Side-chain changes in a minibinder against a DUF4123 domain-containing protein

The starting design was a 65-residue minibinder with three helices, and it had no reliably modeled position on its target, a DUF4123 domain-containing protein from Pseudomonadota. All structures and effects on binding described here were computed, and none has been tested by experiment.

Target sequence: MTDAELQALTGVLWPDGDGTSRQQAYWLLDCARDPAIFGLLRAGGLEYSCLYTGNLHPRLQAAAPYLVHLAANSRTTDRLLRSGWGKSWGILTTAAPDVTLARQRLHFKKFLRVRTEDGRELAFRFYDPRVLNVYLPTCTDAEFKTLLGPVARLLAEAPGGAGLRQFDLDGQRMRTRELALAGADAAQAR

Starting binder sequence: MTSKEFFDEIAKAQEVIAEWLKENIGDVDDSIFDTDSLNESEKKSLYKELSKKGIIDAILKFIFS

This is the structural model for those sequences.
């Protein structure tokens, strides 16, 4: 991820700038994707919480999905985004400050397992951007609102990581927007 | 495709993967299975099997991308 791409992404996550932003950003990270993810979280600097409940075997703990509060002025935020963008590490959310990490965790943990009509139970890896990009176009407005819950936006890297998809509400309707992260030079090359 | 169809395809793919693992790798705990742990030959074999069983292209791309 280039400096220009990072700056564009931070502009999307915190549109009012660091000093005036009322929007908080979170990354729901799939630690199974890369051992570096859990290592970066353990190095500290950001608030995070595991979506799984209870005491976990160390191997499962290191491979679990974690909800991470991205502080706009944190070196750890910068390292996570530079290291992981385009590698399917997770999906982003943004929300008002009163929608805390704990509240989002309680919401998103409800979707980790789903039951089909014929009674089969399966793991739902909605926090994988490849999964989210396939699932959300299948949703009705009501199904989207159910997953969105208390957060304002769901965001996922576009295939190949050159841009991102933003999913939010326009009134009562699901709205999808494609956003380029390429700098002026990369945007002109297209 | 509907969300119901999406989940039905995922469940069908999970069943095919479980059978493929039993036949090609052995008795593994498929609750923690990750296709990234397969070598390239194994990935191609699994992709081919999923395709033969009628798993739709969008789901195949999600599994192997």
């Amino acid at each position: 991820m280039t400096d220009a791409e990072l700056q564009a992404l931070t502009g999307v996550l915190w549109p009012d700038g660091d000093g005036t932003s009322r929007q908080q950003a979170y990354w729901l990270l799939d630690c199974a994707r890369d051992p570096a993810i859990f290592g970066l979280l353990r190095a500290g600097g950001l608030e995070y919480s595991c979506l799984y409940t209870g005491n976990l075997h160390p191997r499962l703990q290191a491979a679990a999905p974690y909800l991470v509060h991205l502080a706009a002025n944190s070196r750890t935020t910068d390292r996570l985004l530079r290291s992981g963008w385009g590698k399917s590490w997770g999906i982003l959310t943004t929300a008002a400050p009163d929608v805390t990490l704990a509240r989002q965790r309680l919401h998103f943990k409800k979707f980790l397992r789903v039951r089909t009509e014929d009674g089969r139970e399966l793991a739902f890896r909605f926090y994988d951007p490849r999964v989210l990009n396939v699932y959300l176009p299948t949703c009705t407005d009501a199904e989207f609102k159910t997953l969105l819950g208390p957060v304002a936006r769901l965001l996922a890297e576009a295939p190949g990581g050159a841009g991102l998809r933003q999913f939010d509400l326009d009134g009562q309707r699901m709205r999808t927007r494609e956003l380029a992260l390429a700098g002026a030079d990369a945007a002109q090359a297209r | 495709m509907t969300s119901k169809e999406f989940f039905d395809e995922i469940a069908k793919a999970q069943e095919v993967i479980a059978e493929w693992l039993k036949e090609n790798i052995g008795d593994v705990d498929d609750s923690i299975f990750d296709t990234d742990s397969l070598n390239e030959s194994e990935k191609k074999s699994l992709y081919k099997e999923l395709s033969k069983k009628g798993i739709i292209d969008a789901i195949l791309k999600f599994i192997f991308s």

Each round made one change to the template, meaning the best design up to that point, and was judged against it. The starting design was the first template.

Round 1 changed F to L at position 6, in the binder's first helix, and predicted binding was weaker. Leucine keeps the position hydrophobic but gives up the broad, flat face of the ring. Neither version could be placed on the target with confidence, so the loss could not be traced to a contact. F6 stayed.

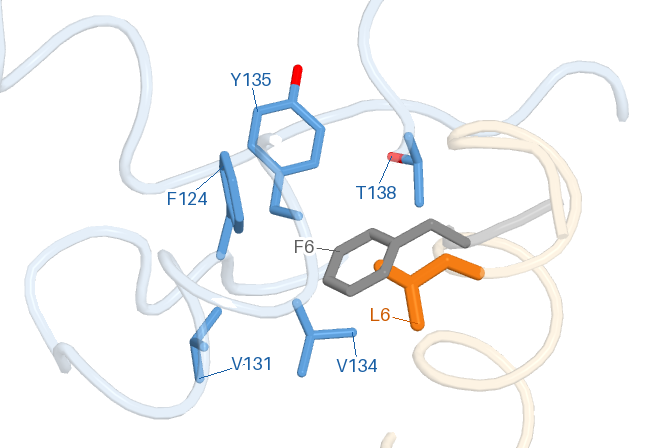
F to L at binder position 6, with the old side chain in gray, the new one in orange and target residues F124, V131, V134, Y135 and T138 in blue. In every panel, a dashed line is a polar contact in that particular model; some don't hold up in repeat predictions, and the text doesn't count them.

In round 2, F to A at position 7 was predicted to diminish binding. This cut a large aromatic side chain on the first helix down to a methyl group. Less hydrophobic surface to bury was a plausible cause, though the binder's placement was uncertain before and after. The template kept F7.

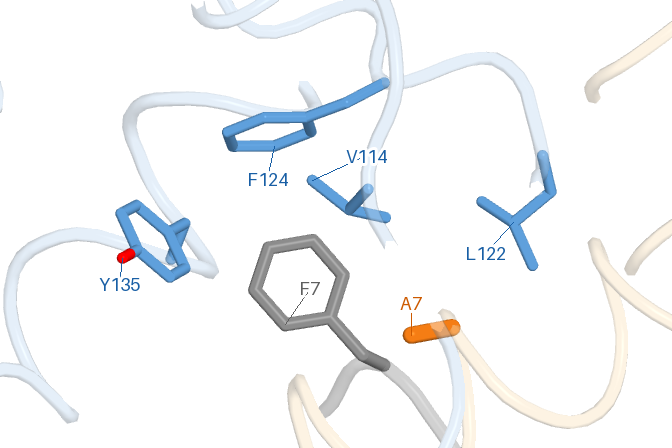
F to A at binder position 7, shown with target residues V114, L122, F124 and Y135.

Round 3 tried D to P at position 8, and predicted affinity decreased. Proline lacks the backbone amide hydrogen that helical hydrogen bonding uses, so it may have disturbed the first helix. There were no dependable contacts to check this against, and the change was dropped.

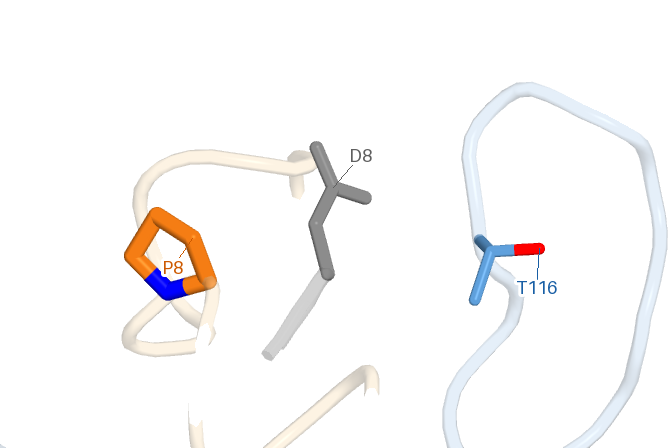
D to P at binder position 8, shown with target residue T116.

With F to M at position 6, the round 4 variant was expected to be a weaker binder. Methionine is flexible and nonpolar and, like leucine, has no ring. The binder still had no settled position on the target, leaving the cause open, and F6 was retained.

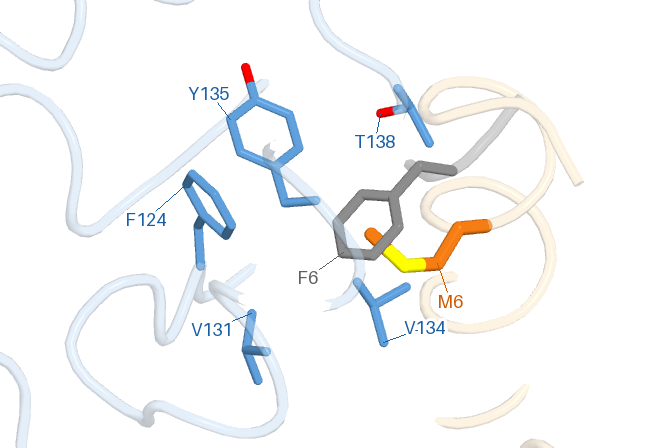
F to M at binder position 6, with target residues F124, V131, V134, Y135 and T138.

Round 5 changed D to S at position 8 and left predicted binding about the same. The docking remained uncertain. Serine and proline both removed the negative charge, so the setback in round 3 more likely came from proline itself than from the lost charge. With nothing gained, the template kept D8.

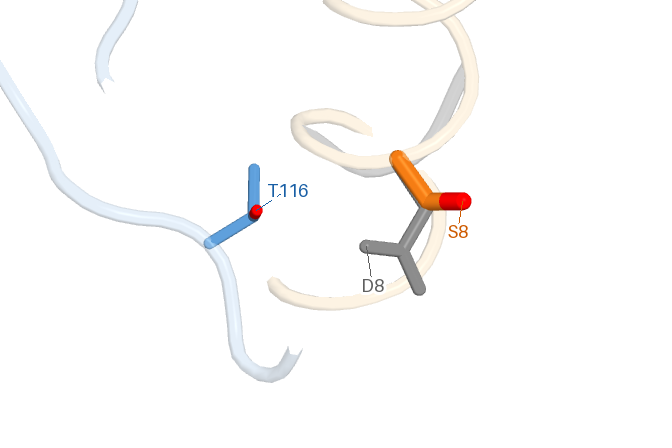
D to S at binder position 8, with target residue T116.

In round 6, F to W at position 6 decreased predicted affinity. Tryptophan is aromatic but bulkier than phenylalanine, and neither model gave trustworthy contacts. L, M and W had now all fallen short of F, suggesting that the size and shape of the phenyl ring mattered more than hydrophobicity or aromaticity alone. The template was unchanged.

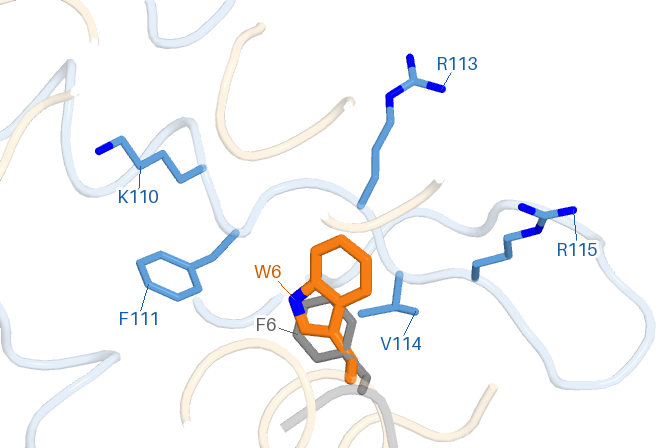
F to W at binder position 6, with the old binder laid onto the new pose and target residues K110, F111, R113, V114 and R115 drawn.

Round 7 made the change F to R at position 7, and predicted binding was weaker. Again there was no reliable interface to inspect. Small alanine and long, charged arginine had both done worse here, which was consistent with a need for a large nonpolar side chain. F7 remained.

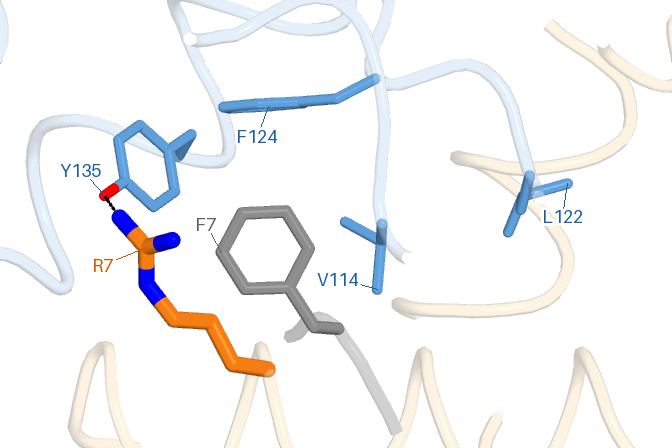
F to R at binder position 7, with target residues V114, L122, F124 and Y135.

K to I at position 4, in round 8, was predicted to diminish binding. It replaced a flexible, positively charged side chain on the first helix with a branched hydrophobic one. Either the lost charge or a poorer fit to the helix could have been responsible, and the uncertain placement could not distinguish them. K4 was kept.

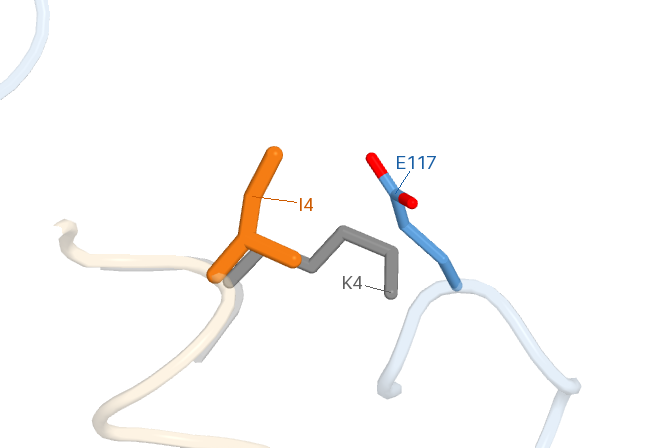
K to I at binder position 4, shown with target residue E117.

Round 9 changed S to A at position 3, and predicted affinity decreased. A serine near the start of a helix can cap it or hydrogen bond to a partner, and alanine has no hydroxyl for either job. With neither version firmly docked, this was only a chemical inference. The starting design remained the template.

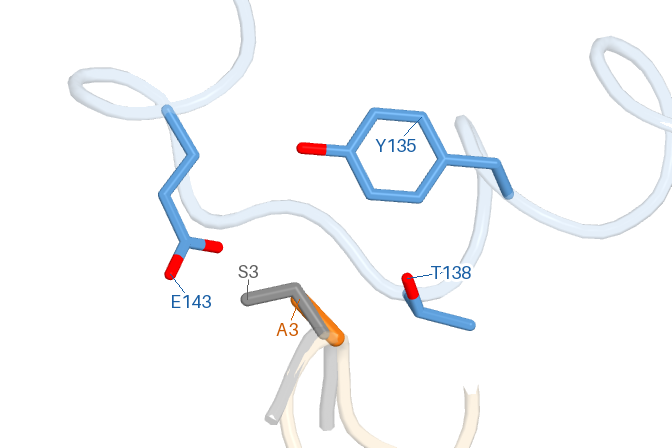
S to A at binder position 3, shown with target residues Y135, T138 and E143.

In round 10, D to I at position 30 was predicted to boost binding greatly. The binder now took up a well-defined position, in which I30, in the loop after the first helix, only grazed target R125. So slight a contact did not explain so large a gain. Removing a charge from an aspartate-rich stretch, or adding a branched side chain, may have favored a loop shape that suited the target. This variant became the template.

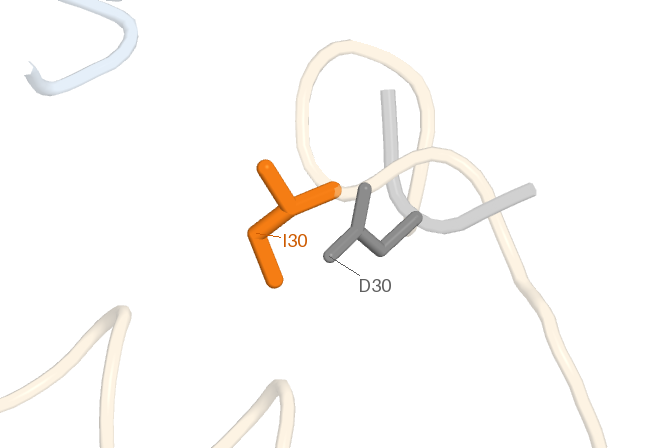
D to I at binder position 30, with the old binder laid onto the new pose and no target residue close enough to draw.

Round 11 tried S to Y at position 31, in the same loop, and predicted binding was weaker. S31 had made a backbone hydrogen bond to target R125. Y31 kept that bond and also rested against target A123, so the contacts alone did not account for the loss. The large ring may have been awkward for the loop to accommodate. S31 stayed.

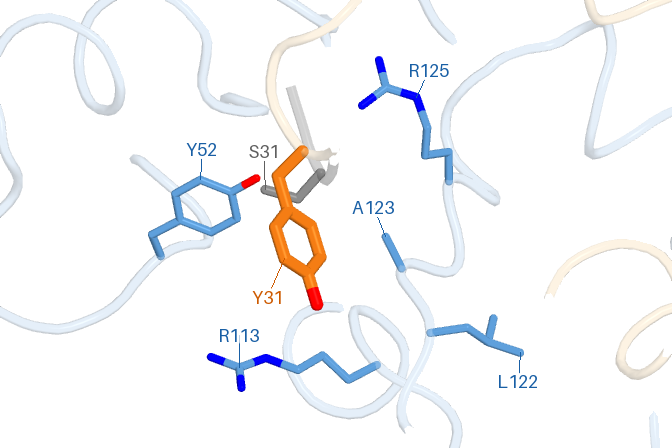
S to Y at binder position 31, with target residues Y52, R113, L122, A123 and R125.

In round 12, F to R at position 33 sharply decreased predicted affinity. Loop residue F33 had made only light contact with target R125, yet with arginine in its place the binder no longer docked reliably. The target presents R33, R125 and R130 at this site, so an added positive charge may have been repelled. The ring may also have supported the loop's own shape. The change was discarded.

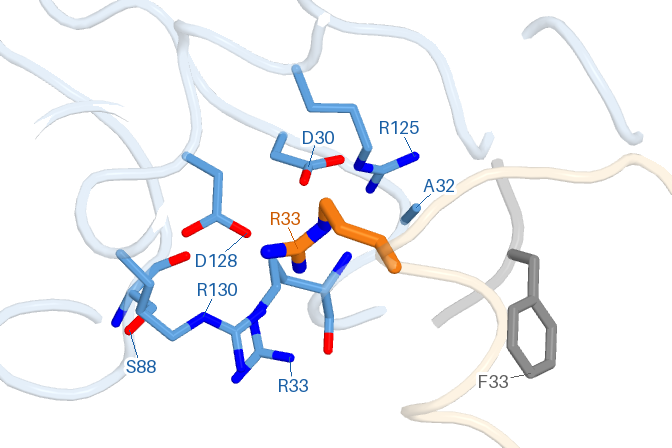
F to R at binder position 33, with the variant laid onto the earlier design's pose and target residues including R33, R125, D128 and R130 drawn.

Round 13 changed F to I at position 62, in the third helix, and predicted binding was stronger. Both side chains lay against target R130, V131 and V134, while elsewhere binder F6 lost its contact with target F124. Since the partners at position 62 were the same, the smaller, branched isoleucine may simply have fitted the valines of this helical surface better. I62 joined I30 in the template.

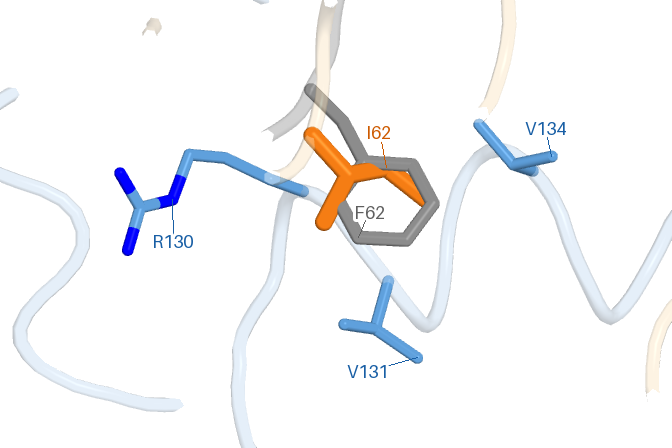
F to I at binder position 62, with target residues R130, V131 and V134.

With M to H at position 1, the round 14 variant was expected to be a much weaker binder. M1, just ahead of the first helix, had nestled against target T138, whereas H1 hardly reached it. Binder Q14 also stopped packing against target A123. The more rigid, polar histidine probably could not reproduce methionine's fit, and the distant loss suggested a shift in how the helix sat. M1 was retained.

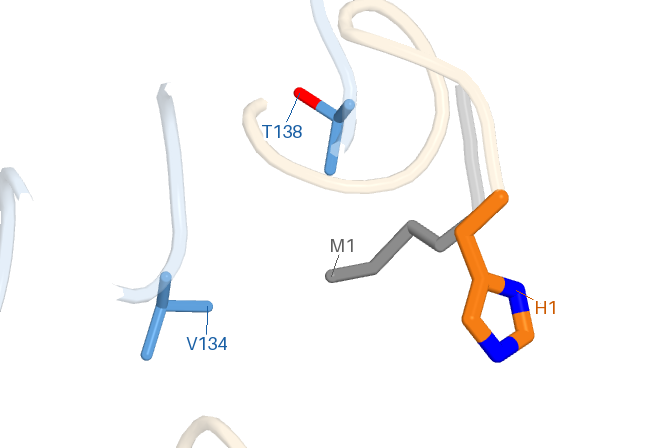
M to H at binder position 1, with target residues V134 and T138.

Round 15 changed I to Y at position 63, in the third helix, and predicted affinity increased. Neither residue made a persistent contact with the target, but binder F6 regained its packing against target F124. The benefit therefore appeared indirect, perhaps arising from the way the binder's helices sat against each other. Y63 was carried forward.

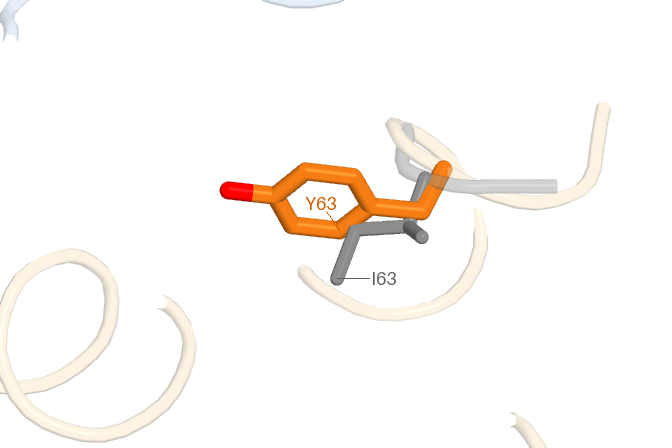
I to Y at binder position 63, with no target residue near enough to draw.

The best design overall came from round 15 and combined D to I at position 30, F to I at position 62 and I to Y at position 63. Its predicted binding was far stronger than that of the starting design, and its interface was modeled with confidence.

Final binder sequence: MTSKEFFDEIAKAQEVIAEWLKENIGDVDISIFDTDSLNESEKKSLYKELSKKGIIDAILKIYFS

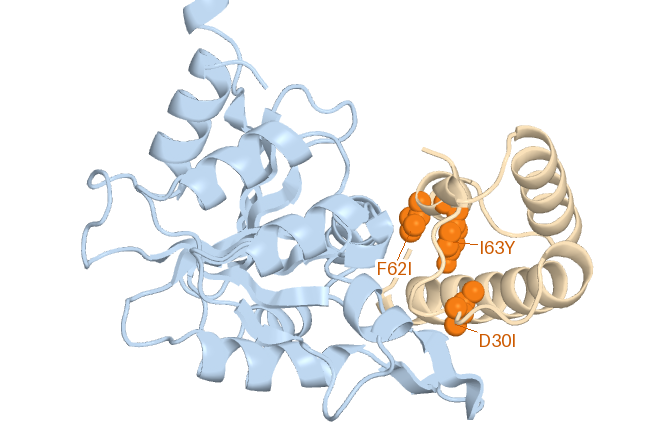
The whole final complex, with the target in pale blue, the binder in pale orange and the side chains that differ from the start as orange spheres.

The predictions favored a binder whose first helix covered the target's hydrophobic patch. In the final model, binder F6 lay against target F124, V134 and Y135, and binder F7 against target V114, L122, F124 and Y135. Phenylalanine outperformed every replacement tried at both positions, although those comparisons preceded a reliable pose. Binder I10 and A11 extended the coverage of target L122. Nearby, the preferred side chains were a compact, branched I62 on target V131 and V134 and a flexible, nonpolar M1 on target T138.

Polar contacts bordered this core. Binder S3 hydrogen bonded to target E143 and, backbone to backbone, to target T138, while binder K4 leaned on target E117, in keeping with the preference for a hydroxyl at position 3 and lysine at position 4. Binder Q14 hydrogen bonded to the backbone of target A123, and binder E15 formed a salt bridge with target R120. In the binder's loop, S31 kept its backbone bond to target R125, I32 sat on target L60 and A63, and D34 and D36 formed salt bridges with target R33. Positions 10, 11, 14, 15, 32, 34 and 36 were never varied, so their roles rested on the model alone.

The predictions also favored isoleucine at position 30 and tyrosine at position 63, despite little or no direct contact, and tolerated serine at position 8, where aspartate sat close to the like-charged target D118. They argued against proline at position 8, a bulky tyrosine at position 31 and, most strongly, histidine in place of M1 or arginine in place of F33.